Student: The target is a cupin from Gammaproteobacteria, possibly a single domain of it: MKNFYFCKILSLLVLIVWSGQLYAADAPLNTTFELPAMLQGQEMRIVEVNLAPGQASSPHRHNAHVYVYVLQGEVEMQVRGGPIRRLKVGDTFYELPDDIHQVSRNVSTSAPAKFLVHMIKKAGEPATVPVP

The starting design is a 72-residue minibinder: QEFSFEERLERALKRAKKIVKEFRENEGGDSPDAQAFLVLPIVARVHRRFPGQSPKEVVEAQKIILDAVFSQ

Co-folded model of the target and the binder:
């Protein structure tokens, strides 16, 4: 059994007292919404990714049109077969449905990195699929 | 710093309408891929208009703009 009681009280206080959904200590953004009717069968998935100092993600694909926007820190990103891109706050990165995201890593050994991943994907499909 | 959230939203919406107009004038297609190439630039522009805003606020602005541009 988890410490449900104390975690619930603290979460409620943060949301009520400090407008918690805007507070930096809240959970990373992870949301999905239907796109307008002309894009039937597709959805927008938006995920905030946080990489600890030195952290890297494993190679993966999204089977989606992907737009990345860097929020904090500095990262390297690469679509397999393409150049490695070094990205700072405000820089962007794009992936096509057939692309494999080969490199996604925080280049800092001392500071975290954050970025938003926007995906236009087929509804009901996984957002991320590991690849070798 | 001079622009309110509402003013930033209006400016982003104006830009989004221009993107849609140019897409249609350049004979953009109706396929899912073509529609993604229309939607993603709109989404990307919101980040430029809302520097320093939380991810939730930017996403809310993106939703409002997409609804306004494509539902009318």
């Amino acid at each position: 059994m988890k410490n449900f009681y104390f975690c619930k009280i603290l979460s409620l206080l943060v949301l009520i007292v400090w407008s918690g959904q805007l507070y930096a200590a809240d959970a990373p953004l992870n949301t999905t919404f239907e796109l307008p009717a002309m894009l039937q069968g597709q959805e927008m998935r938006i995920v905030e990714v946080n990489l600890a100092p030195g952290q890297a993600s494993s190679p993966h694909r999204h089977n989606a049109h992907v737009y990345v926007y860097v929020l904090q820190g500095e990262v390297e990103m690469q679509v397999r077969g393409g150049p490695i891109r070094r990205l700072k706050v405000g820089d962007t990165f794009y992936e096509l449905p057939d692309d494999i995201h080969q490199v996604s890593r925080n280049v800092s050994t001392s500071a975290p990195a954050k970025f938003l991943v926007h995906m236009i994907k087929k509804a009901g499909e996984p957002a991320t699929v590991p690849v070798p | 710093q001079e622009f309110s959230f509402e003013e930033r939203l209006e400016r982003a919406l104006k830009r989004a309408k221009k993107i849609v107009k140019e897409f249609r004038e350049n004979e953009g297609g109706d396929s899912p891929d073509a529609q993604a190439f229309l939607v993603l630039p709109i989404v990307a522009r919101v980040h430029r208009r809302f520097p320093g805003q939380s991810p939730k606020e930017v996403v809310e602005a993106q939703k409002i703009i997409l609804d306004a541009v494509f539902s009318q």

Where do they meet?

Tutor: The binder's second and third helices lie against target strands bearing Phe33, His65, Tyr67, His118 and Ile120, beside a loop carrying Met38 and Leu39. All structures and binding outcomes here are computed predictions, with no experimental measurement behind them.

Student: What do the binder substitutions V39I and Q62I do?

Tutor: They are predicted to boost binding greatly, and this mutant becomes the baseline. In helix 2, Ile39 keeps valine's contact with target Ile120 and also reaches target Leu35 and Leu39. Position 62, in helix 3, only grazes the target either way. Better hydrophobic filling may explain the gain, though neither substitution is tested alone.

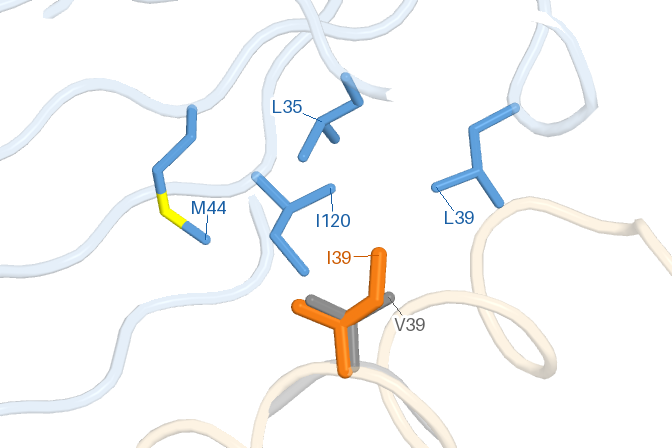
V39I, old side chain gray and new orange, with target Leu35, Leu39 and Ile120 in blue. Each close-up shows one of several predicted models, with close polar atoms joined by dashes; the discussion ignores those that don't recur across predictions.

Student: And Q35W with I62T?

Tutor: That mutant is far less likely to bind, by the model. Trp35 adds target Met38 to glutamine's Leu39 contact, but the smaller, polar Thr62 no longer brushes target Ile46 and His118. Helix 2 also loses some packing against target His65 and Tyr67.

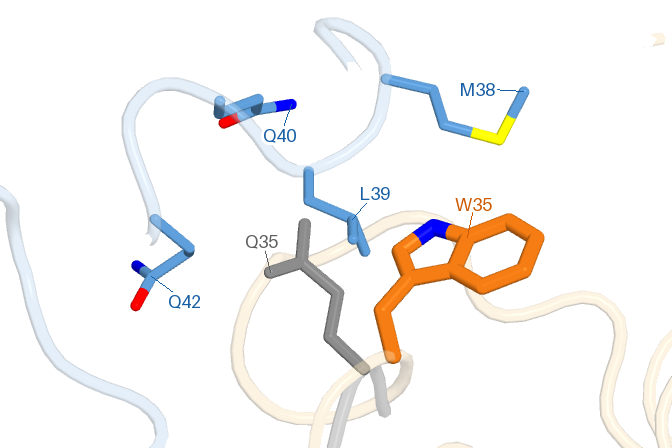
Q35W beside target Met38 and Leu39.

Student: What about A36G and I39T?

Tutor: The pair is predicted to diminish binding sharply. Gly36 loses alanine's packing against target His65, and Thr39 keeps target Ile120 but gives up the loop leucines. Lost nonpolar surface and glycine's tendency to loosen helices could both contribute.

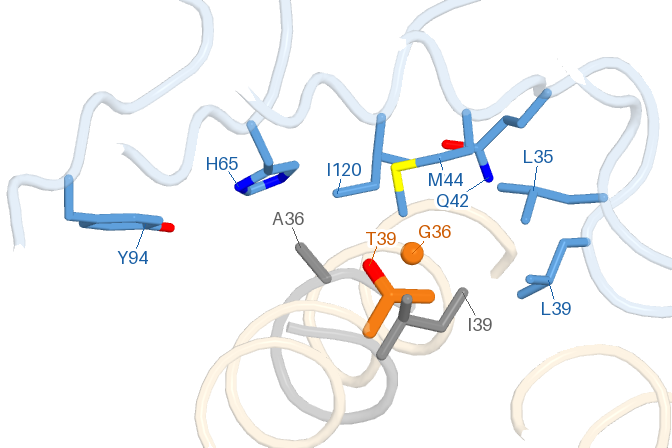
A36G and I39T near target Leu39, His65 and Ile120.

Student: How do L40F and D67Q fare?

Tutor: They are predicted to boost binding, and both join the baseline. Leu40 already touches target His65, Tyr67, Tyr94 and Ile120; Phe40 extends that to Val66 and His118. Binder position 67 makes no lasting contact either way, so the likelier cause is the ring fitting this aromatic patch.

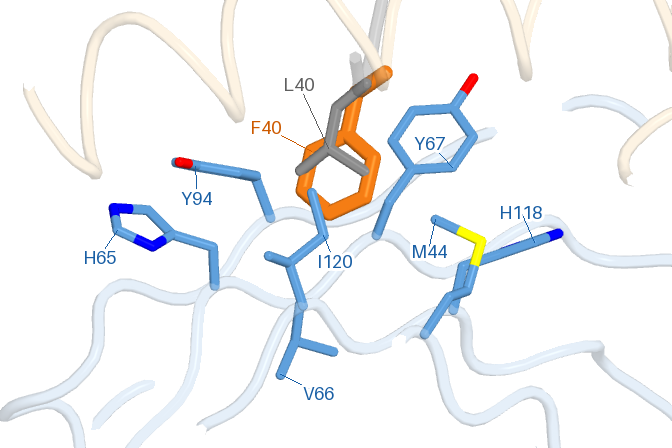
L40F among target His65, Tyr67, Tyr94 and His118.

Student: What happens with P32L and V59A?

Tutor: By the model, this mutant is more likely to bind, so it becomes the baseline. Pro32 only skims target His65, whereas Leu32 rests against it and target Gln42. Ala59 keeps valine's contact with target Leu29 but drops Ile46. Binder Ala44, His47 and Pro55 gain contacts too, suggesting that the helices settle more snugly.

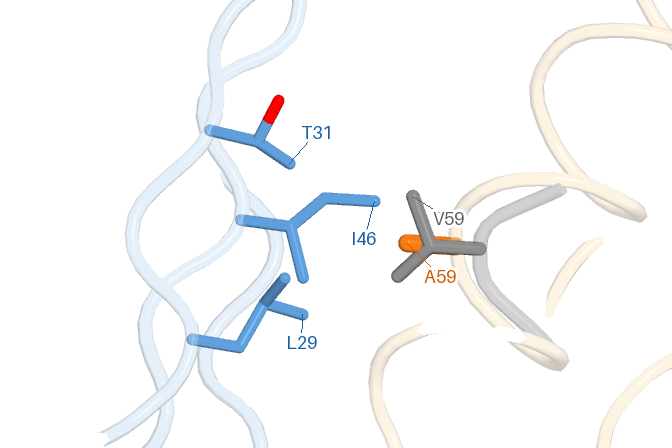
V59A near target Leu29 and Ile46.

Student: And G29S with L66I?

Tutor: Predicted binding falls steeply. Binder position 29, in a loop, has no stable contact before or after, while residue 66 trades target Phe33 for Pro36 and Met44. Leaving that ring might hurt, as might losing a flexible loop glycine.

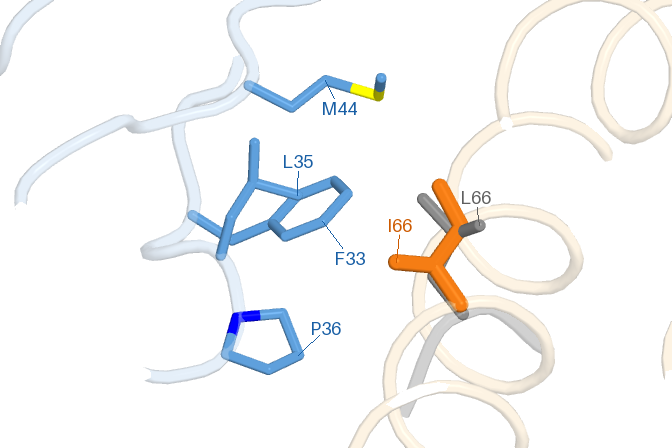
L66I with target Phe33, Pro36 and Met44.

Student: What of Q35M and K56E?

Tutor: They are predicted to diminish binding. Met35 adds target Met38 to the Leu39 contact. However, where Lys56 merely brushes target Leu29, Glu56 puts a negative charge near target Glu48, and repulsion may outweigh the added packing.

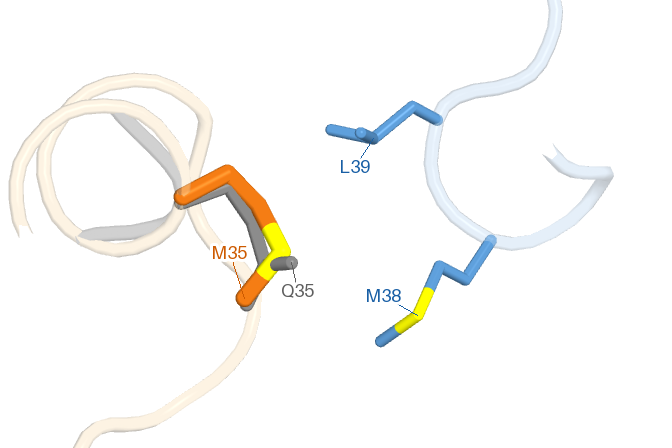
Q35M beside target Met38 and Leu39.

Student: Suppose K56S comes with K63L?

Tutor: Binding becomes less likely, by the model. Ser56 still grazes target Leu29, and Leu63 lies against target Phe33 as lysine does. The contacts don't explain this decline.

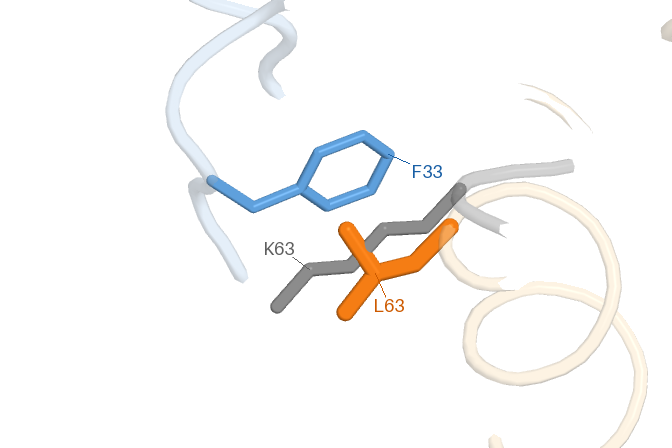
K63L against target Phe33.

Student: What do L32M and D33P do?

Tutor: Together they diminish predicted binding. Met32 loses leucine's packing against target Gln42 and His65, and Pro33 cannot make aspartate's hydrogen bond to that histidine. This end of helix 2 probably loses its hold.

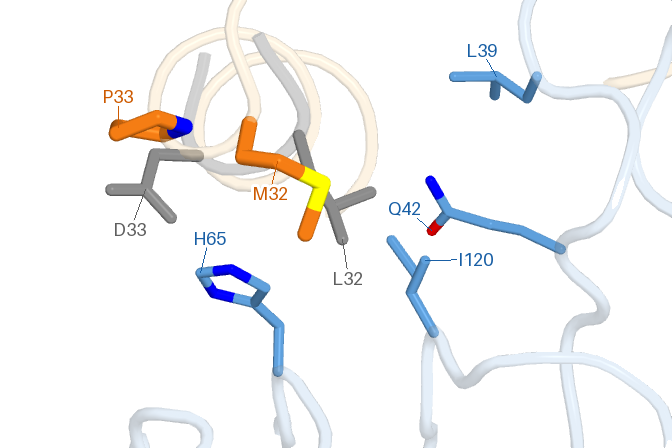
L32M and D33P near target Gln42 and His65.

Student: How about Q35K and A36W?

Tutor: The model makes this mutant less likely to bind. Residue 35 switches from target Leu39 to Met38, and Trp36 adds target Ile120 to alanine's His65 contact. But binder Leu32 loses its packing and Asp33 its hydrogen bond, perhaps because tryptophan crowds them.

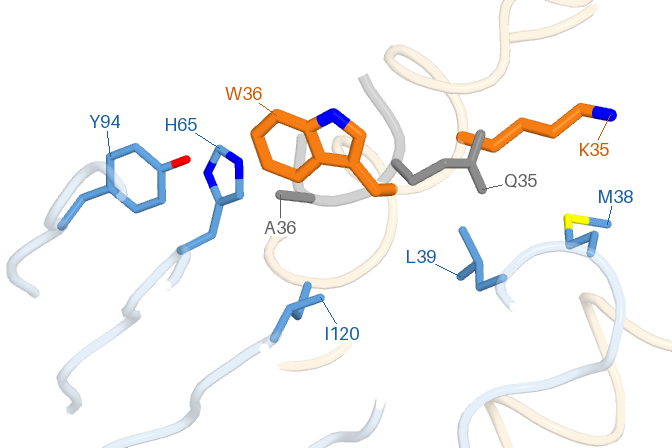
Q35K and A36W with target Met38, His65 and Ile120.

Student: And I39E with A44R?

Tutor: These are predicted to diminish binding greatly. Glu39 still meets target Ile120 and adds Leu35, while Arg44 stays on target Tyr67. Contacts persist, but burying charges against largely nonpolar groups probably costs too much in lost hydration.

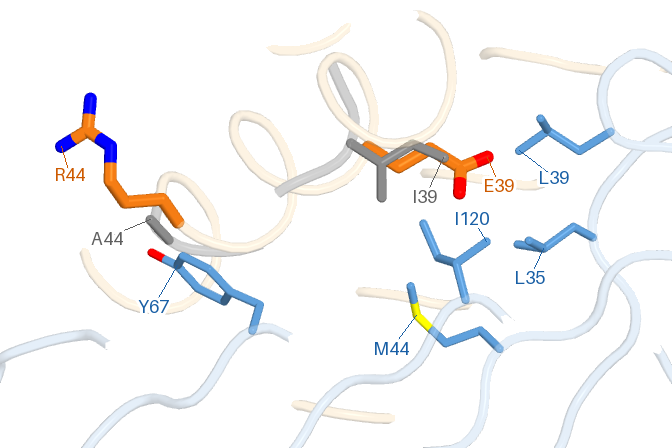
I39E and A44R near target Leu35, Tyr67 and Ile120.

Student: What follows from K63R and L66Q?

Tutor: A much lower likelihood of binding, by the model. Both positions still touch target Phe33, yet the binder shifts, and its Ala44, His47 and Pro55 lose contacts. Polar glutamine may be a poorer partner for that ring than leucine.

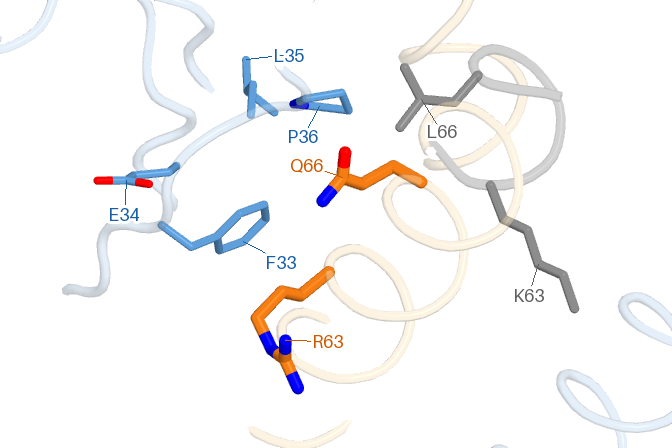
K63R and L66Q near target Phe33, with the old binder laid onto the new pose.

Student: What about Q35L with F40L?

Tutor: Binding is predicted to diminish sharply. Leu35 touches target Leu39 just as glutamine does, but Leu40 gives up the ring's contacts with target His65, Val66 and His118. That strengthens the case for phenylalanine here.

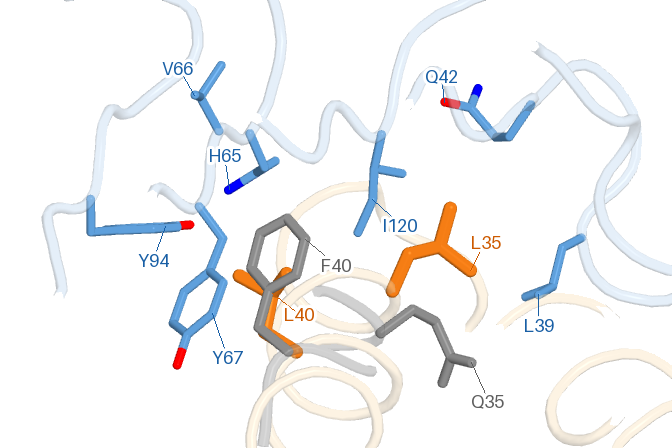
Q35L and F40L with target Leu39, His65, Val66 and Tyr67.

Student: And A44D with L66E?

Tutor: This mutant is far less likely to bind, the model says. Asp44 keeps alanine's contact with target Tyr67 and adds a hydrogen bond, but Glu66 only skims target Phe33, where leucine packs. The new bond presumably cannot repay placing carboxylates on a greasy surface.

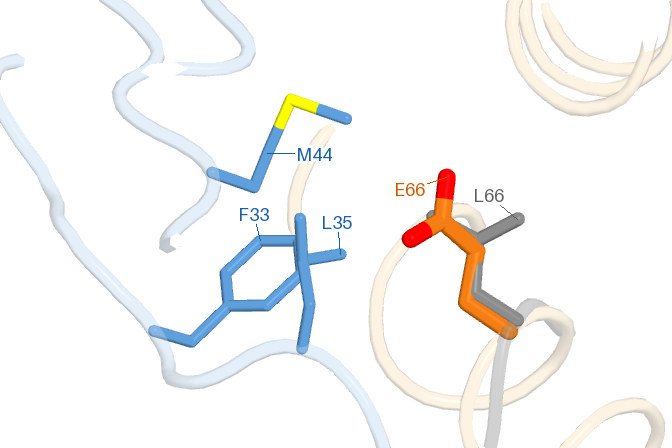
L66E near target Phe33, Leu35 and Met44.

Student: How do A36Q and P55D fare?

Tutor: They greatly diminish predicted binding. Gln36 leaves target His65 for Ile120 and a hydrogen bond to Gln42, while binder Leu32 and Asp33 also lose that histidine. Asp55 forms a salt bridge with target Lys114 but sits near target Glu48, replacing proline's packing with probable repulsion.

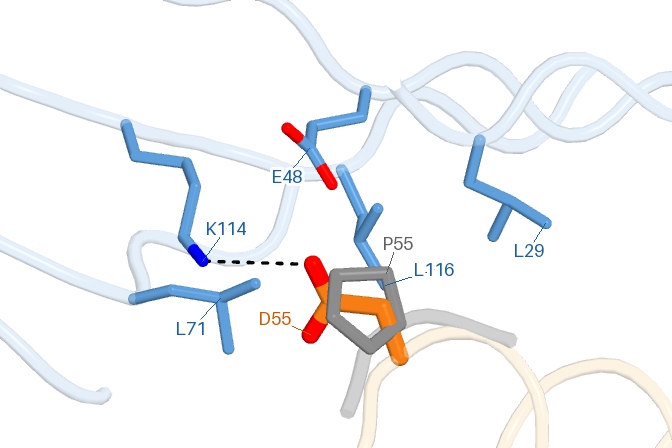
P55D with target Glu48, Lys114 and Leu116.

Student: What happens with I39V and L66Y?

Tutor: The model rates binding much less likely. Val39 retains target Ile120, but Tyr66 leaves target Phe33 for Leu35, Leu39 and Met44. Binder Phe40 and Ala44 lose contacts, so the altered sizes may disturb how helix 2 sits.

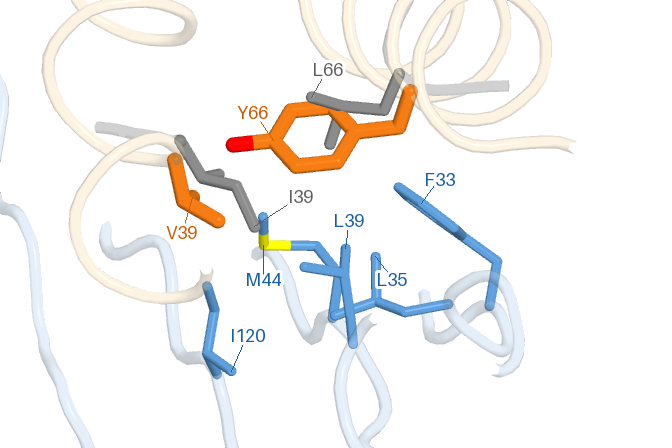
I39V and L66Y among target Phe33, Leu35, Met44 and Ile120.

Student: And I39L with P55W?

Tutor: A large drop in binding is predicted. Binder Leu39 keeps target Ile120 and adds Leu35, but Trp55 exchanges proline's contacts with target Leu29, Glu48 and Leu116 for Leu71. Tryptophan may be too bulky for proline's niche.

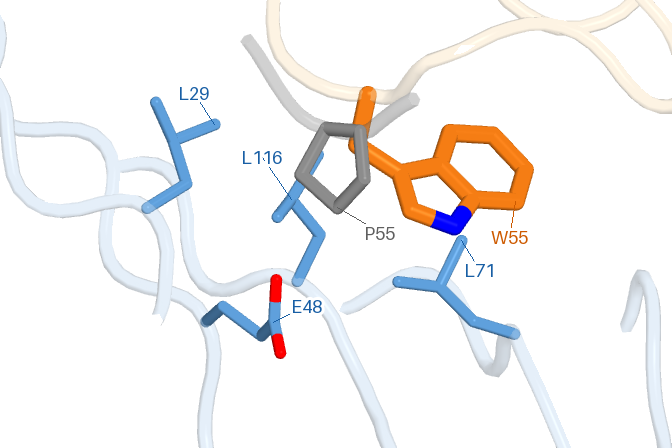
P55W near target Leu29, Glu48, Leu71 and Leu116.

Student: What do L32M and H47M do?

Tutor: They are predicted to diminish binding severely. Met32 keeps target Gln42 but loses His65. Met47 preserves histidine's packing against target Tyr69, Leu116 and His118, yet lacks its hydrogen bond to His118, suggesting that packing alone may not suffice there.

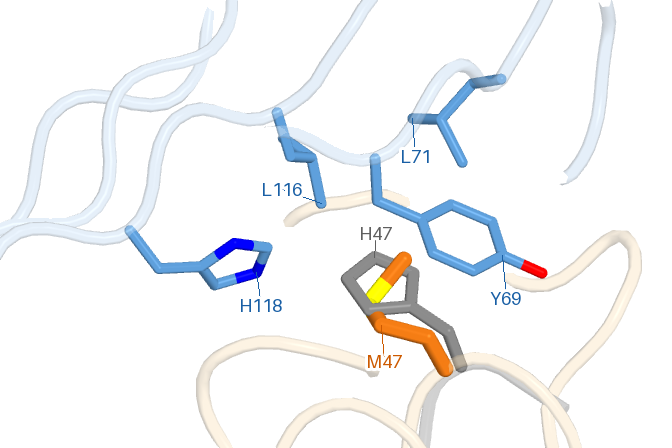
H47M with target Tyr69, Leu116 and His118.

Student: How about A44G and L66I?

Tutor: Predicted binding is essentially unchanged, and the baseline stays. Gly44 only brushes target Tyr67, where alanine packs, while Ile66 keeps target Phe33 and adds Leu35 and Pro36. So isoleucine can be tolerated here, and its earlier result may reflect G29S or the lost ring contact.

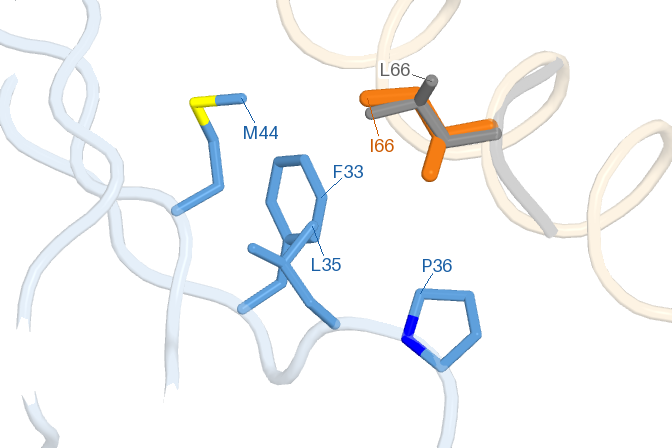
L66I beside target Phe33, Leu35 and Pro36.

Student: Which design is best overall?

Tutor: The one carrying P32L, V39I, L40F, V59A, Q62I and D67Q, which by the model is far more likely to bind than the start: QEFSFEERLERALKRAKKIVKEFRENEGGDSLDAQAFLIFPIVARVHRRFPGQSPKEVAEAIKIILQAVFSQ

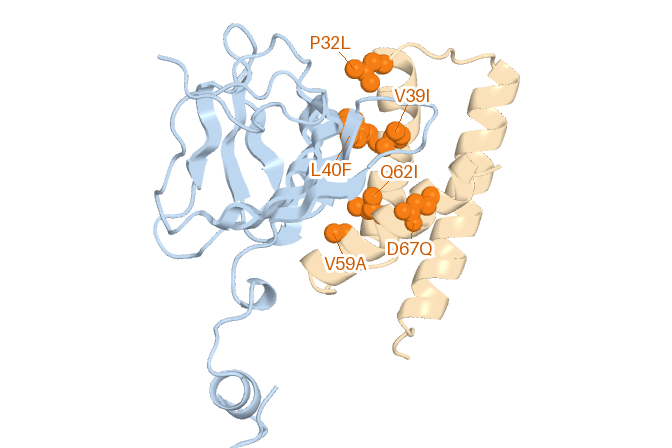
The final complex, target pale blue and binder pale orange, with side chains that differ from the start as orange spheres.

Student: What does this target want from a binder?

Tutor: The predictions favor closely fitted hydrophobic side chains, though paired substitutions make each preference an inference. On helix 2, that means Phe40 in the target's aromatic patch, Ile39 against target Ile120, Leu32 by target His65, and small residues at 36 and 44. Binder Asp33 and His47 add hydrogen bonds to target His65 and His118, respectively.

On helix 3, they favor compact Pro55 and Ala59 by target Leu29, Ile62 on target Ile46, and Lys63 and an aliphatic residue at 66 against target Phe33. They disfavor charges at binder positions 39, 44 and 66, acids near target Glu48, and bulky replacements at 36 or 55, even when these bring new contacts.